# Minibinder edits against an ArsR family regulator

The target is an ArsR family transcriptional regulator from Actinomycetes.

Target sequence: MTPRRRSVLEVLRAAGAPLGVNEVAERVGVHANTARFHLDSLVARGAVERTPEASSGRGRPRAVYAPRRGMDRGGRREYRLLARMLLSRLASTGADAEAEAVEAGRAWGRHLVDPAPPFHTVTGREAVDRLVGLLADLGFDPVDPVNPVDPVNDVPDDVPDVIRLRHCPFLELAEEYRKIVCPLHLGLMKGALAELDAPVAADRLEPFAEPDVCHAHFVHARAA

Starting binder: GRARRRWRKRRAAKRAFQALFKVAMDHPDDGDALEAAAVELIERARALAEATGSDISFLKIGLDLGRAFGVSDEALRQLEAVIRAYES

All structures and binding outcomes here are computed predictions, not measurements.

## 1. K14Y+Q18E

The K14Y+Q18E mutant is a weaker predicted binder than the starting design, which remains the reference. In the reference's first helix, K14 hydrogen-bonds to the target backbone at R110 and V113 and forms a salt bridge with target E195. Binder Q18 bonds to the target backbone from H111 to V113.

The mutant cannot be placed reliably, so its contacts are unknown. Tyrosine lacks lysine's charge, and glutamate cannot donate hydrogen bonds to backbone carbonyls, so either edit could be responsible.

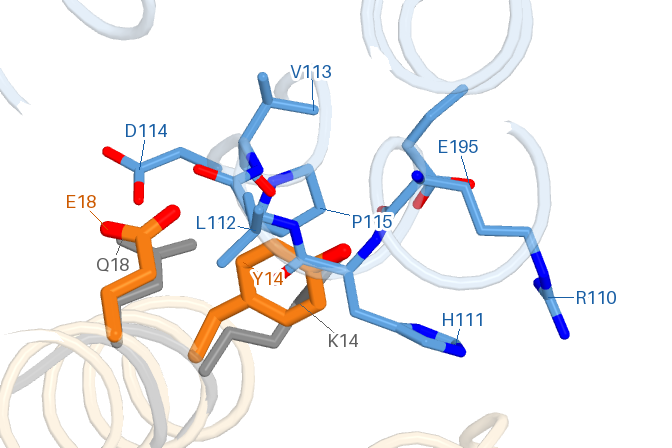
K14Y+Q18E overlaid on the reference pose, with old side chains in gray, new ones in orange, and target R110 to P115 and E195 in blue. Only one of the repeated predictions is pictured each time, with dashes for its possible hydrogen bonds; some don't hold up in repeat predictions, and the text doesn't count them.

## 2. K14R+R15K

Against the target, K14R+R15K is predicted to perform on par with the reference and is not kept. Binder R14 gives up lysine's backbone bonds and its bridge to target E195, pairing with target D114 instead. Binder K15 only grazes D114, formerly R15's salt-bridge partner, and binder W7 and R11 lose their packing against target P115. The new charge pair may offset these losses.

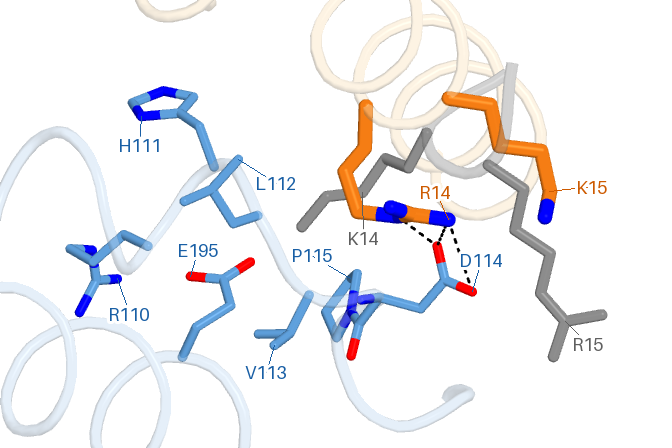
K14R+R15K beside target R110 to P115 and E195.

## 3. M25H

With M25H in place, the binder is expected to underperform the reference, so methionine stays. Binder M25, in helix 1, rests against target L138, while the mutant has no dependable placement. A flexible, nonpolar side chain probably suits that leucine better than a polar ring does.

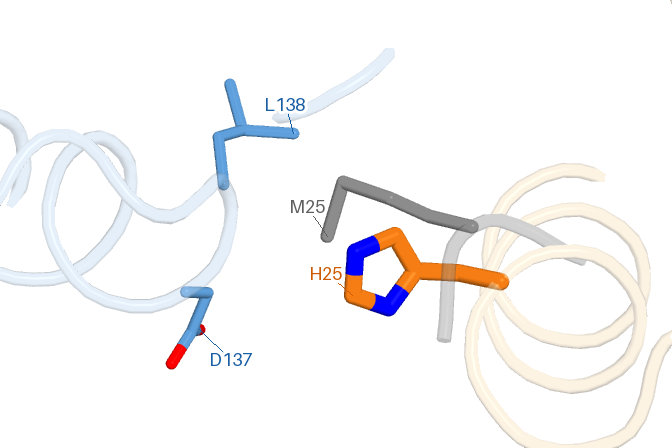
M25H near target D137 and L138.

## 4. I61F

The I61F mutant, set against the reference, is a stronger predicted binder and becomes the new reference. Binder I61, in helix 3, lies against target W108 and H111. Phenylalanine keeps both contacts and also reaches target A107. The larger, flat side chain likely covers this partly aromatic face of the target helix more fully.

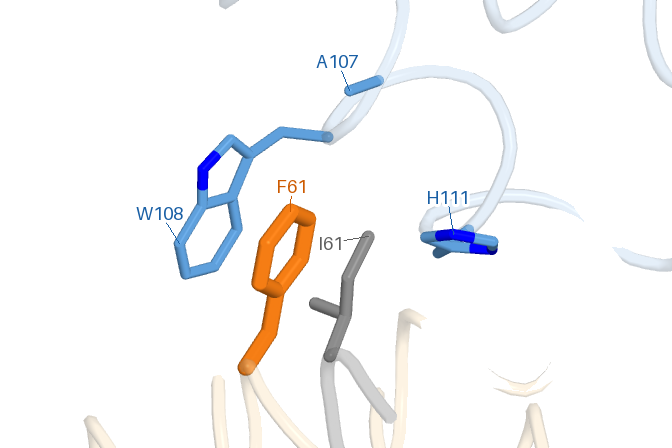
I61F with target A107, W108 and H111.

## 5. R15H

R15H is modelled as performing level with the reference and is not carried forward. In helix 1, histidine trades arginine's salt bridge with target D114 for a hydrogen bond, while binder R11 gains a bridge to that aspartate. A neighbor taking over the charge pairing may explain the tolerance.

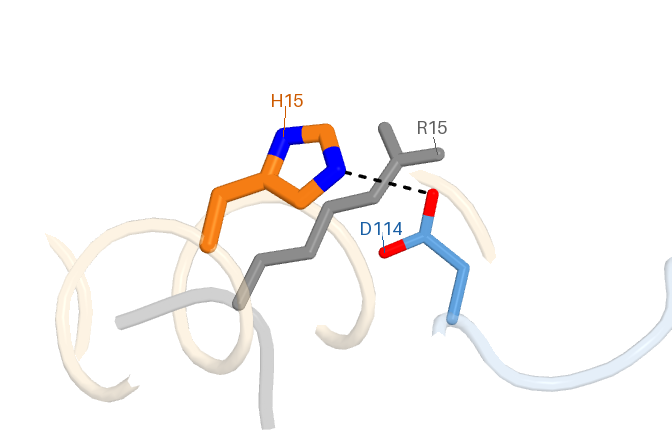
R15H next to target D114.

## 6. R4W+R10L+S54K+S57Q

With R4W+R10L+S54K+S57Q, the binder is predicted to outperform the reference, and all four edits carry forward. In helix 1, W4 loses arginine's bond to the backbone of target P118 but lies against both P117 and P118. Binder L10 stays on target P115, without arginine's salt bridge to target E195.

In helix 3, position 54 has no lasting target contact before or after, and Q57 only brushes target H111, to which serine donates or accepts a hydrogen bond. Nonpolar side chains against the target's prolines are a plausible source of the gain, but no edit is tested alone.

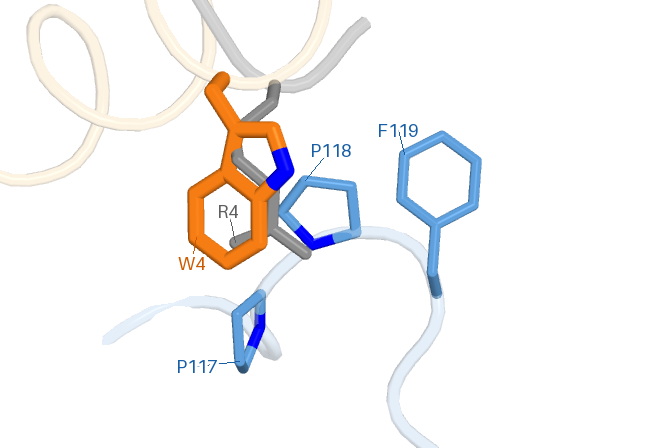
R4W alongside target P117, P118 and F119.

## 7. D55P+F58L

The D55P+F58L mutant is computed to bind about as well as the reference, which stands. In helix 3, proline removes the salt bridge from D55 to target R110, while L58 meets target H111 as phenylalanine does. This suggests that position 58 need not be aromatic and that the bridge is dispensable here, although the edits could be offsetting each other.

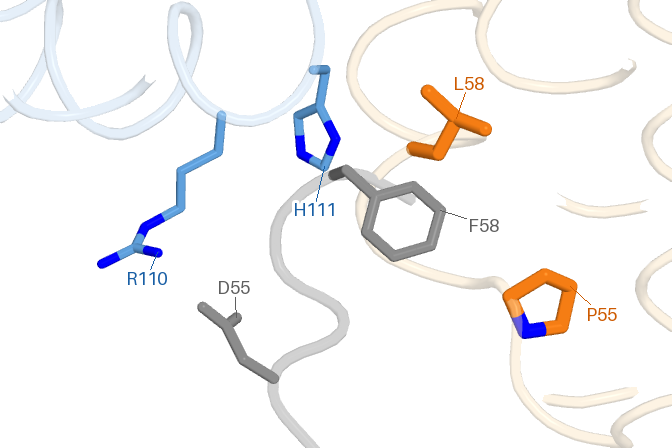
D55P+F58L with target R110 and H111.

## 8. W7F+L10M+D29Y+D55W

Against the target, W7F+L10M+D29Y+D55W is predicted to perform worse than the reference and is dropped. Binder F7 still lines the target loop from P115 to P118 but loses tryptophan's hydrogen bonds to the P115 and A116 backbone, as its ring has no NH donor. Binder M10 only skims target P115, and W55 gives up the bridge to target R110.

In a binder loop, Y29 gains packing against target R77 and Y79. That apparently fails to cover the losses, whose separate costs are unknown.

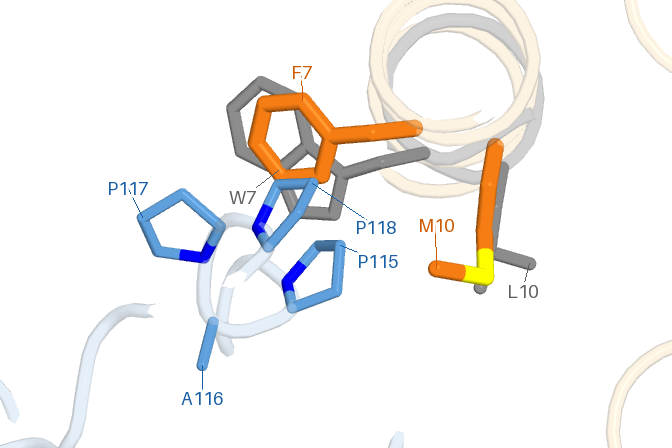
W7F+L10M along target P115 to P118.

## 9. F17Y

With F17Y in place, the binder falls below the reference in predicted binding, so F17 stays. Either ring at this helix 1 position contacts target W108 and H111, and the contacts do not explain the decline. One possibility is that the added hydroxyl becomes partly buried without a hydrogen-bond partner.

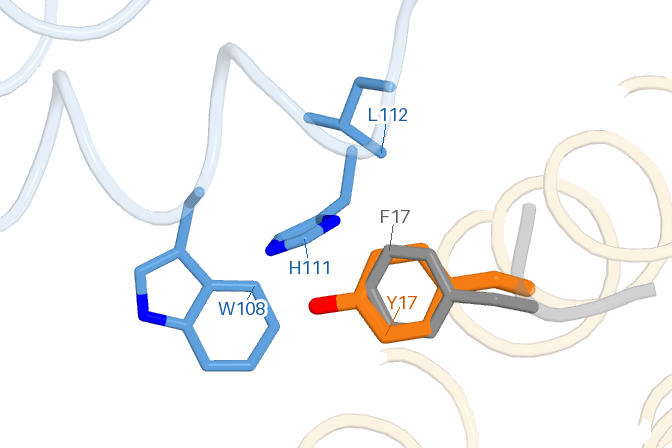
F17Y beside target W108, H111 and L112.

## 10. W7V+Q57N

The W7V+Q57N mutant is a far weaker predicted binder than the reference and is discarded. In the reference, W7 spans target P115 to P118 and bonds to that loop's backbone, whereas Q57 hardly reaches target H111. The mutant's binding position is uncertain. Valine has neither the broad surface nor the donor of tryptophan, making W7V the likelier cause, though it is not isolated.

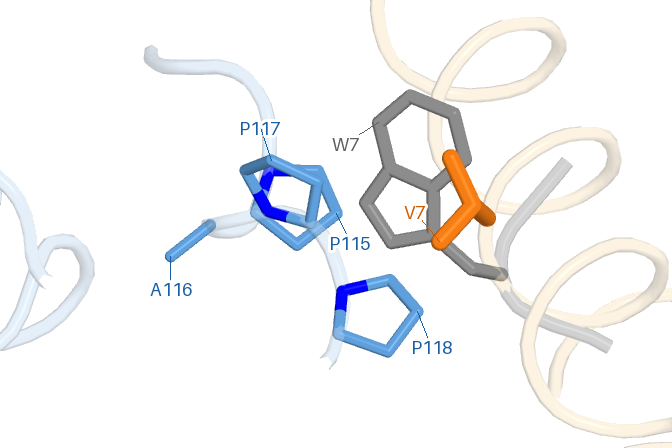
W7V overlaid on the reference pose, with target P115 to P118.

## 11. A12P

A12P is expected to perform worse against the target than the reference and is not kept. Neither residue at binder position 12 holds a target contact, yet contacts vanish elsewhere: binder R11 with target D114, binder K14 with the target R110 backbone, and binder F69 with target Y79. Proline lacks the backbone NH that a helix needs and probably distorts helix 1.

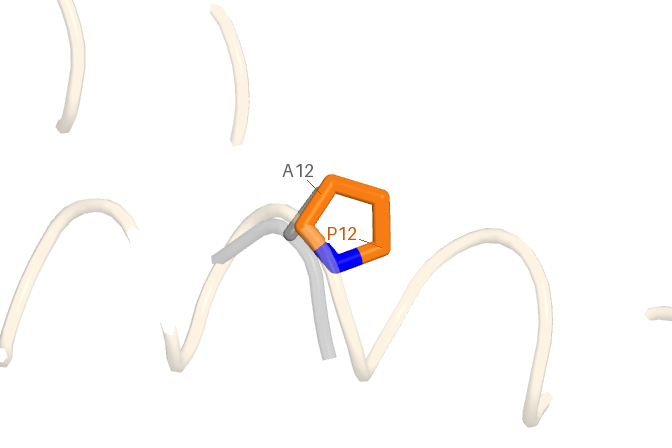
A12P, with no target residue close enough to be drawn.

## 12. M25K+I42V+F58L+F61L

Carrying M25K+I42V+F58L+F61L, the binder is modelled as underperforming the reference, which is retained. Binder L61 keeps target W108 but loses A107 and H111, while binder L58 stays on H111. Binder K25 still touches target L138 and adds a bond to the target backbone at D137. Position 42, in helix 2, makes no lasting target contact either way.

Reduced coverage at position 61 would fit the result for mutant 4, but the charge beside target L138 or altered packing within the binder could also contribute.

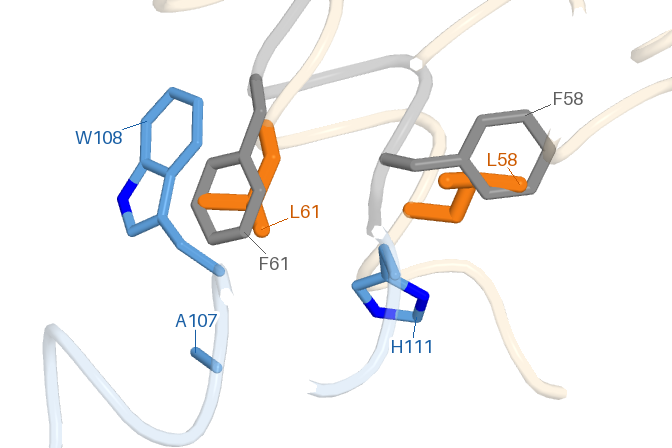
F58L+F61L with target A107, W108 and H111.

## 13. F58N

The F58N mutant, set against the reference, is a weaker predicted binder and is dropped. Binder N58 still touches target H111, so no missing partner accounts for the result. Since leucine is tolerated in mutant 7, the likely problem is asparagine's polarity and smaller nonpolar surface.

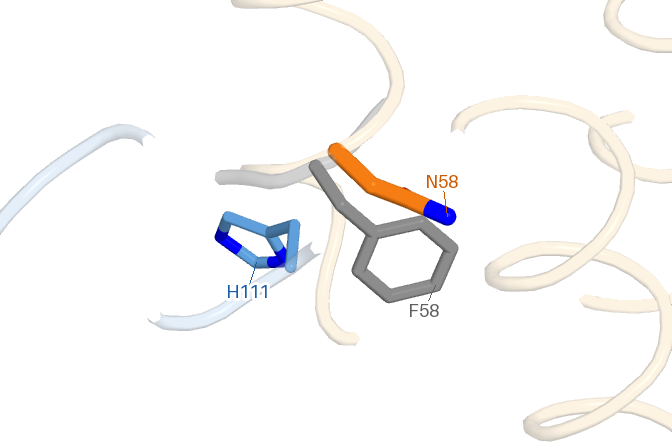
F58N next to target H111.

## 14. D55L

Against the target, D55L is computed to perform worse than the reference, so D55 stays. Leucine loses the salt bridge to target R110 and forms no stable contact in its place. The bridge is also absent from mutant 7 at no net cost, so its loss may not be the whole explanation. Perhaps aspartate and proline both suit this part of helix 3 better than leucine, or F58L compensates in that mutant.

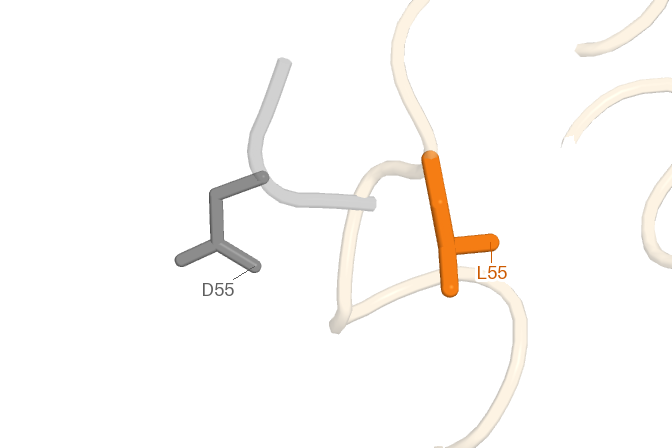
D55L with the old binder overlaid on the new pose and no target residue near enough to be drawn.

## 15. R11L+F58M

With R11L+F58M in place, the binder is predicted to outperform the reference by a wide margin and replaces it. In helix 1, L11 keeps arginine's contact with target D114 but not with P115. Binder M58 takes phenylalanine's place against target H111. Elsewhere, binder K14 regains its bond to the target V113 backbone, and binder R15 and K54 settle against target D114 and R110, respectively.

These modest shifts do not fully explain so large a gain. Leucine may ease charge repulsion in a very basic helix, and methionine may adapt better to target H111, but their contributions cannot be separated.

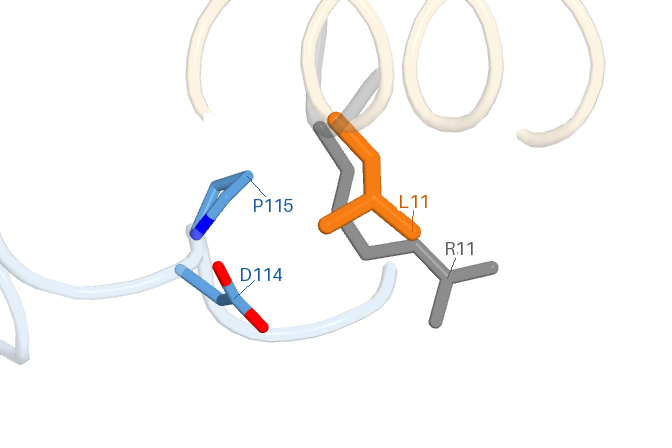
R11L beside target D114 and P115.

## 16. F21Y+D29H+Q57H+M58S

The F21Y+D29H+Q57H+M58S mutant is a much weaker predicted binder than the reference and is discarded. In the reference, F21 sits among target W108, L112 and L138, binder Q57 and M58 engage target H111, and binder loop residue D29 just grazes target R77.

No trustworthy complex emerges for the mutant. A hydroxyl in the nonpolar patch at position 21 and a small polar residue at 58 are plausible causes, echoing F17Y and F58N, but neither is isolated.

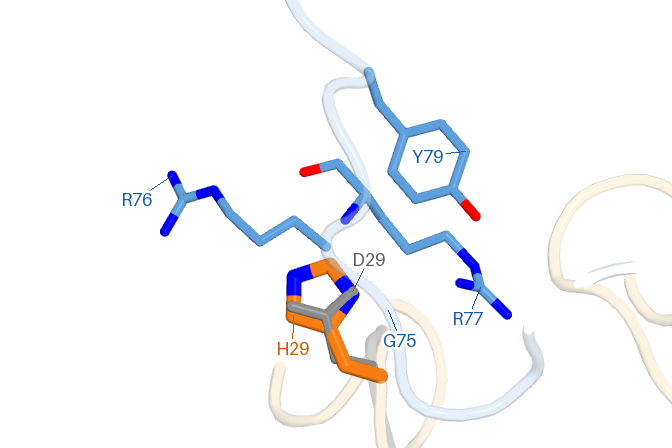
D29H overlaid on the reference pose, near target G75, R76, R77 and Y79.

## 17. Q57E

Q57E is expected to perform on par with the reference and is not adopted. Binder E57 keeps glutamine's hydrogen bond and packing with target H111 and adds a salt bridge to target R110. Surface charge pairs compete with water, which may be why the extra bridge brings no clear benefit.

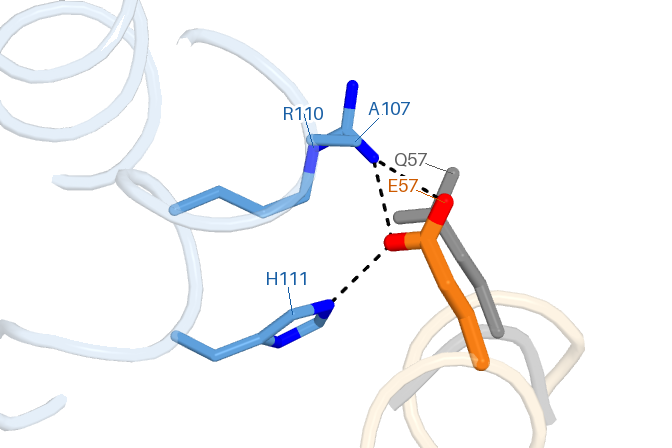
Q57E with target A107, R110 and H111.

## 18. A3V+P28K

With A3V+P28K, the binder is predicted to underperform the reference, and neither edit is kept. At the start of helix 1, valine touches target P118 and F119 just as alanine does. In the following binder loop, K28 loses proline's contact with target Y79. That loss or a looser loop may be responsible, though valine's low helix propensity could also matter.

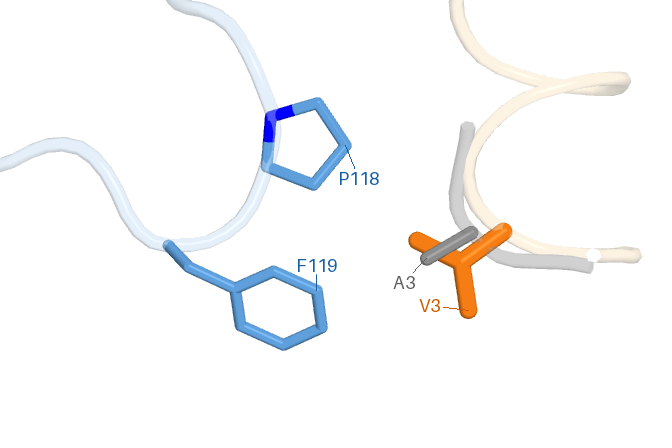
A3V beside target P118 and F119, with the old binder overlaid on the new pose.

## Final design

The best design overall is mutant 15, predicted to bind far better than the start, with a confidently modelled interface. It carries R4W+R10L+R11L+S54K+S57Q+F58M+I61F.

Final binder: GRAWRRWRKLLAAKRAFQALFKVAMDHPDDGDALEAAAVELIERARALAEATGKDIQMLKFGLDLGRAFGVSDEALRQLEAVIRAYES

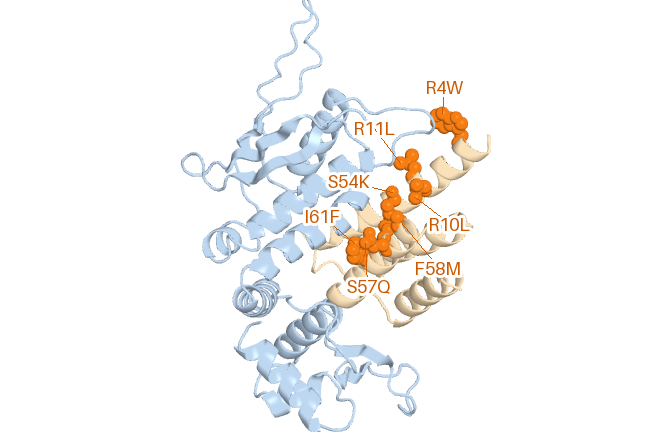
The final complex, with the target in pale blue, the binder in pale orange and side chains that differ from the start as orange spheres.

## What this target wants from a binder

Along the target loop from P115 to F119, the predictions favor broad rings and nonpolar side chains: binder W7, which also bonds to the loop backbone, flanked by W4 and L10. Further along helix 1, they favor hydrogen-bond donors at 14 and 18 for the target backbone, and a positive charge near target D114 or E195, with some freedom in the pairing. Binder L11 is favored together with M58.

Around target W108, H111, L112 and L138, the predictions favor nonpolar cover: phenylalanine at binder positions 17, 21 and 61, and methionine at 25 and 58. Of these, only F61 has a gain shown by a single edit. Position 58 also accommodates phenylalanine or leucine, and 57 accepts glutamine or glutamate.

The predictions disfavor polar groups on that nonpolar face, proline in the middle of helix 1 and leucine at 55. On evidence from combined edits only, they also disfavor shrinking binder W7 or replacing P28 with lysine.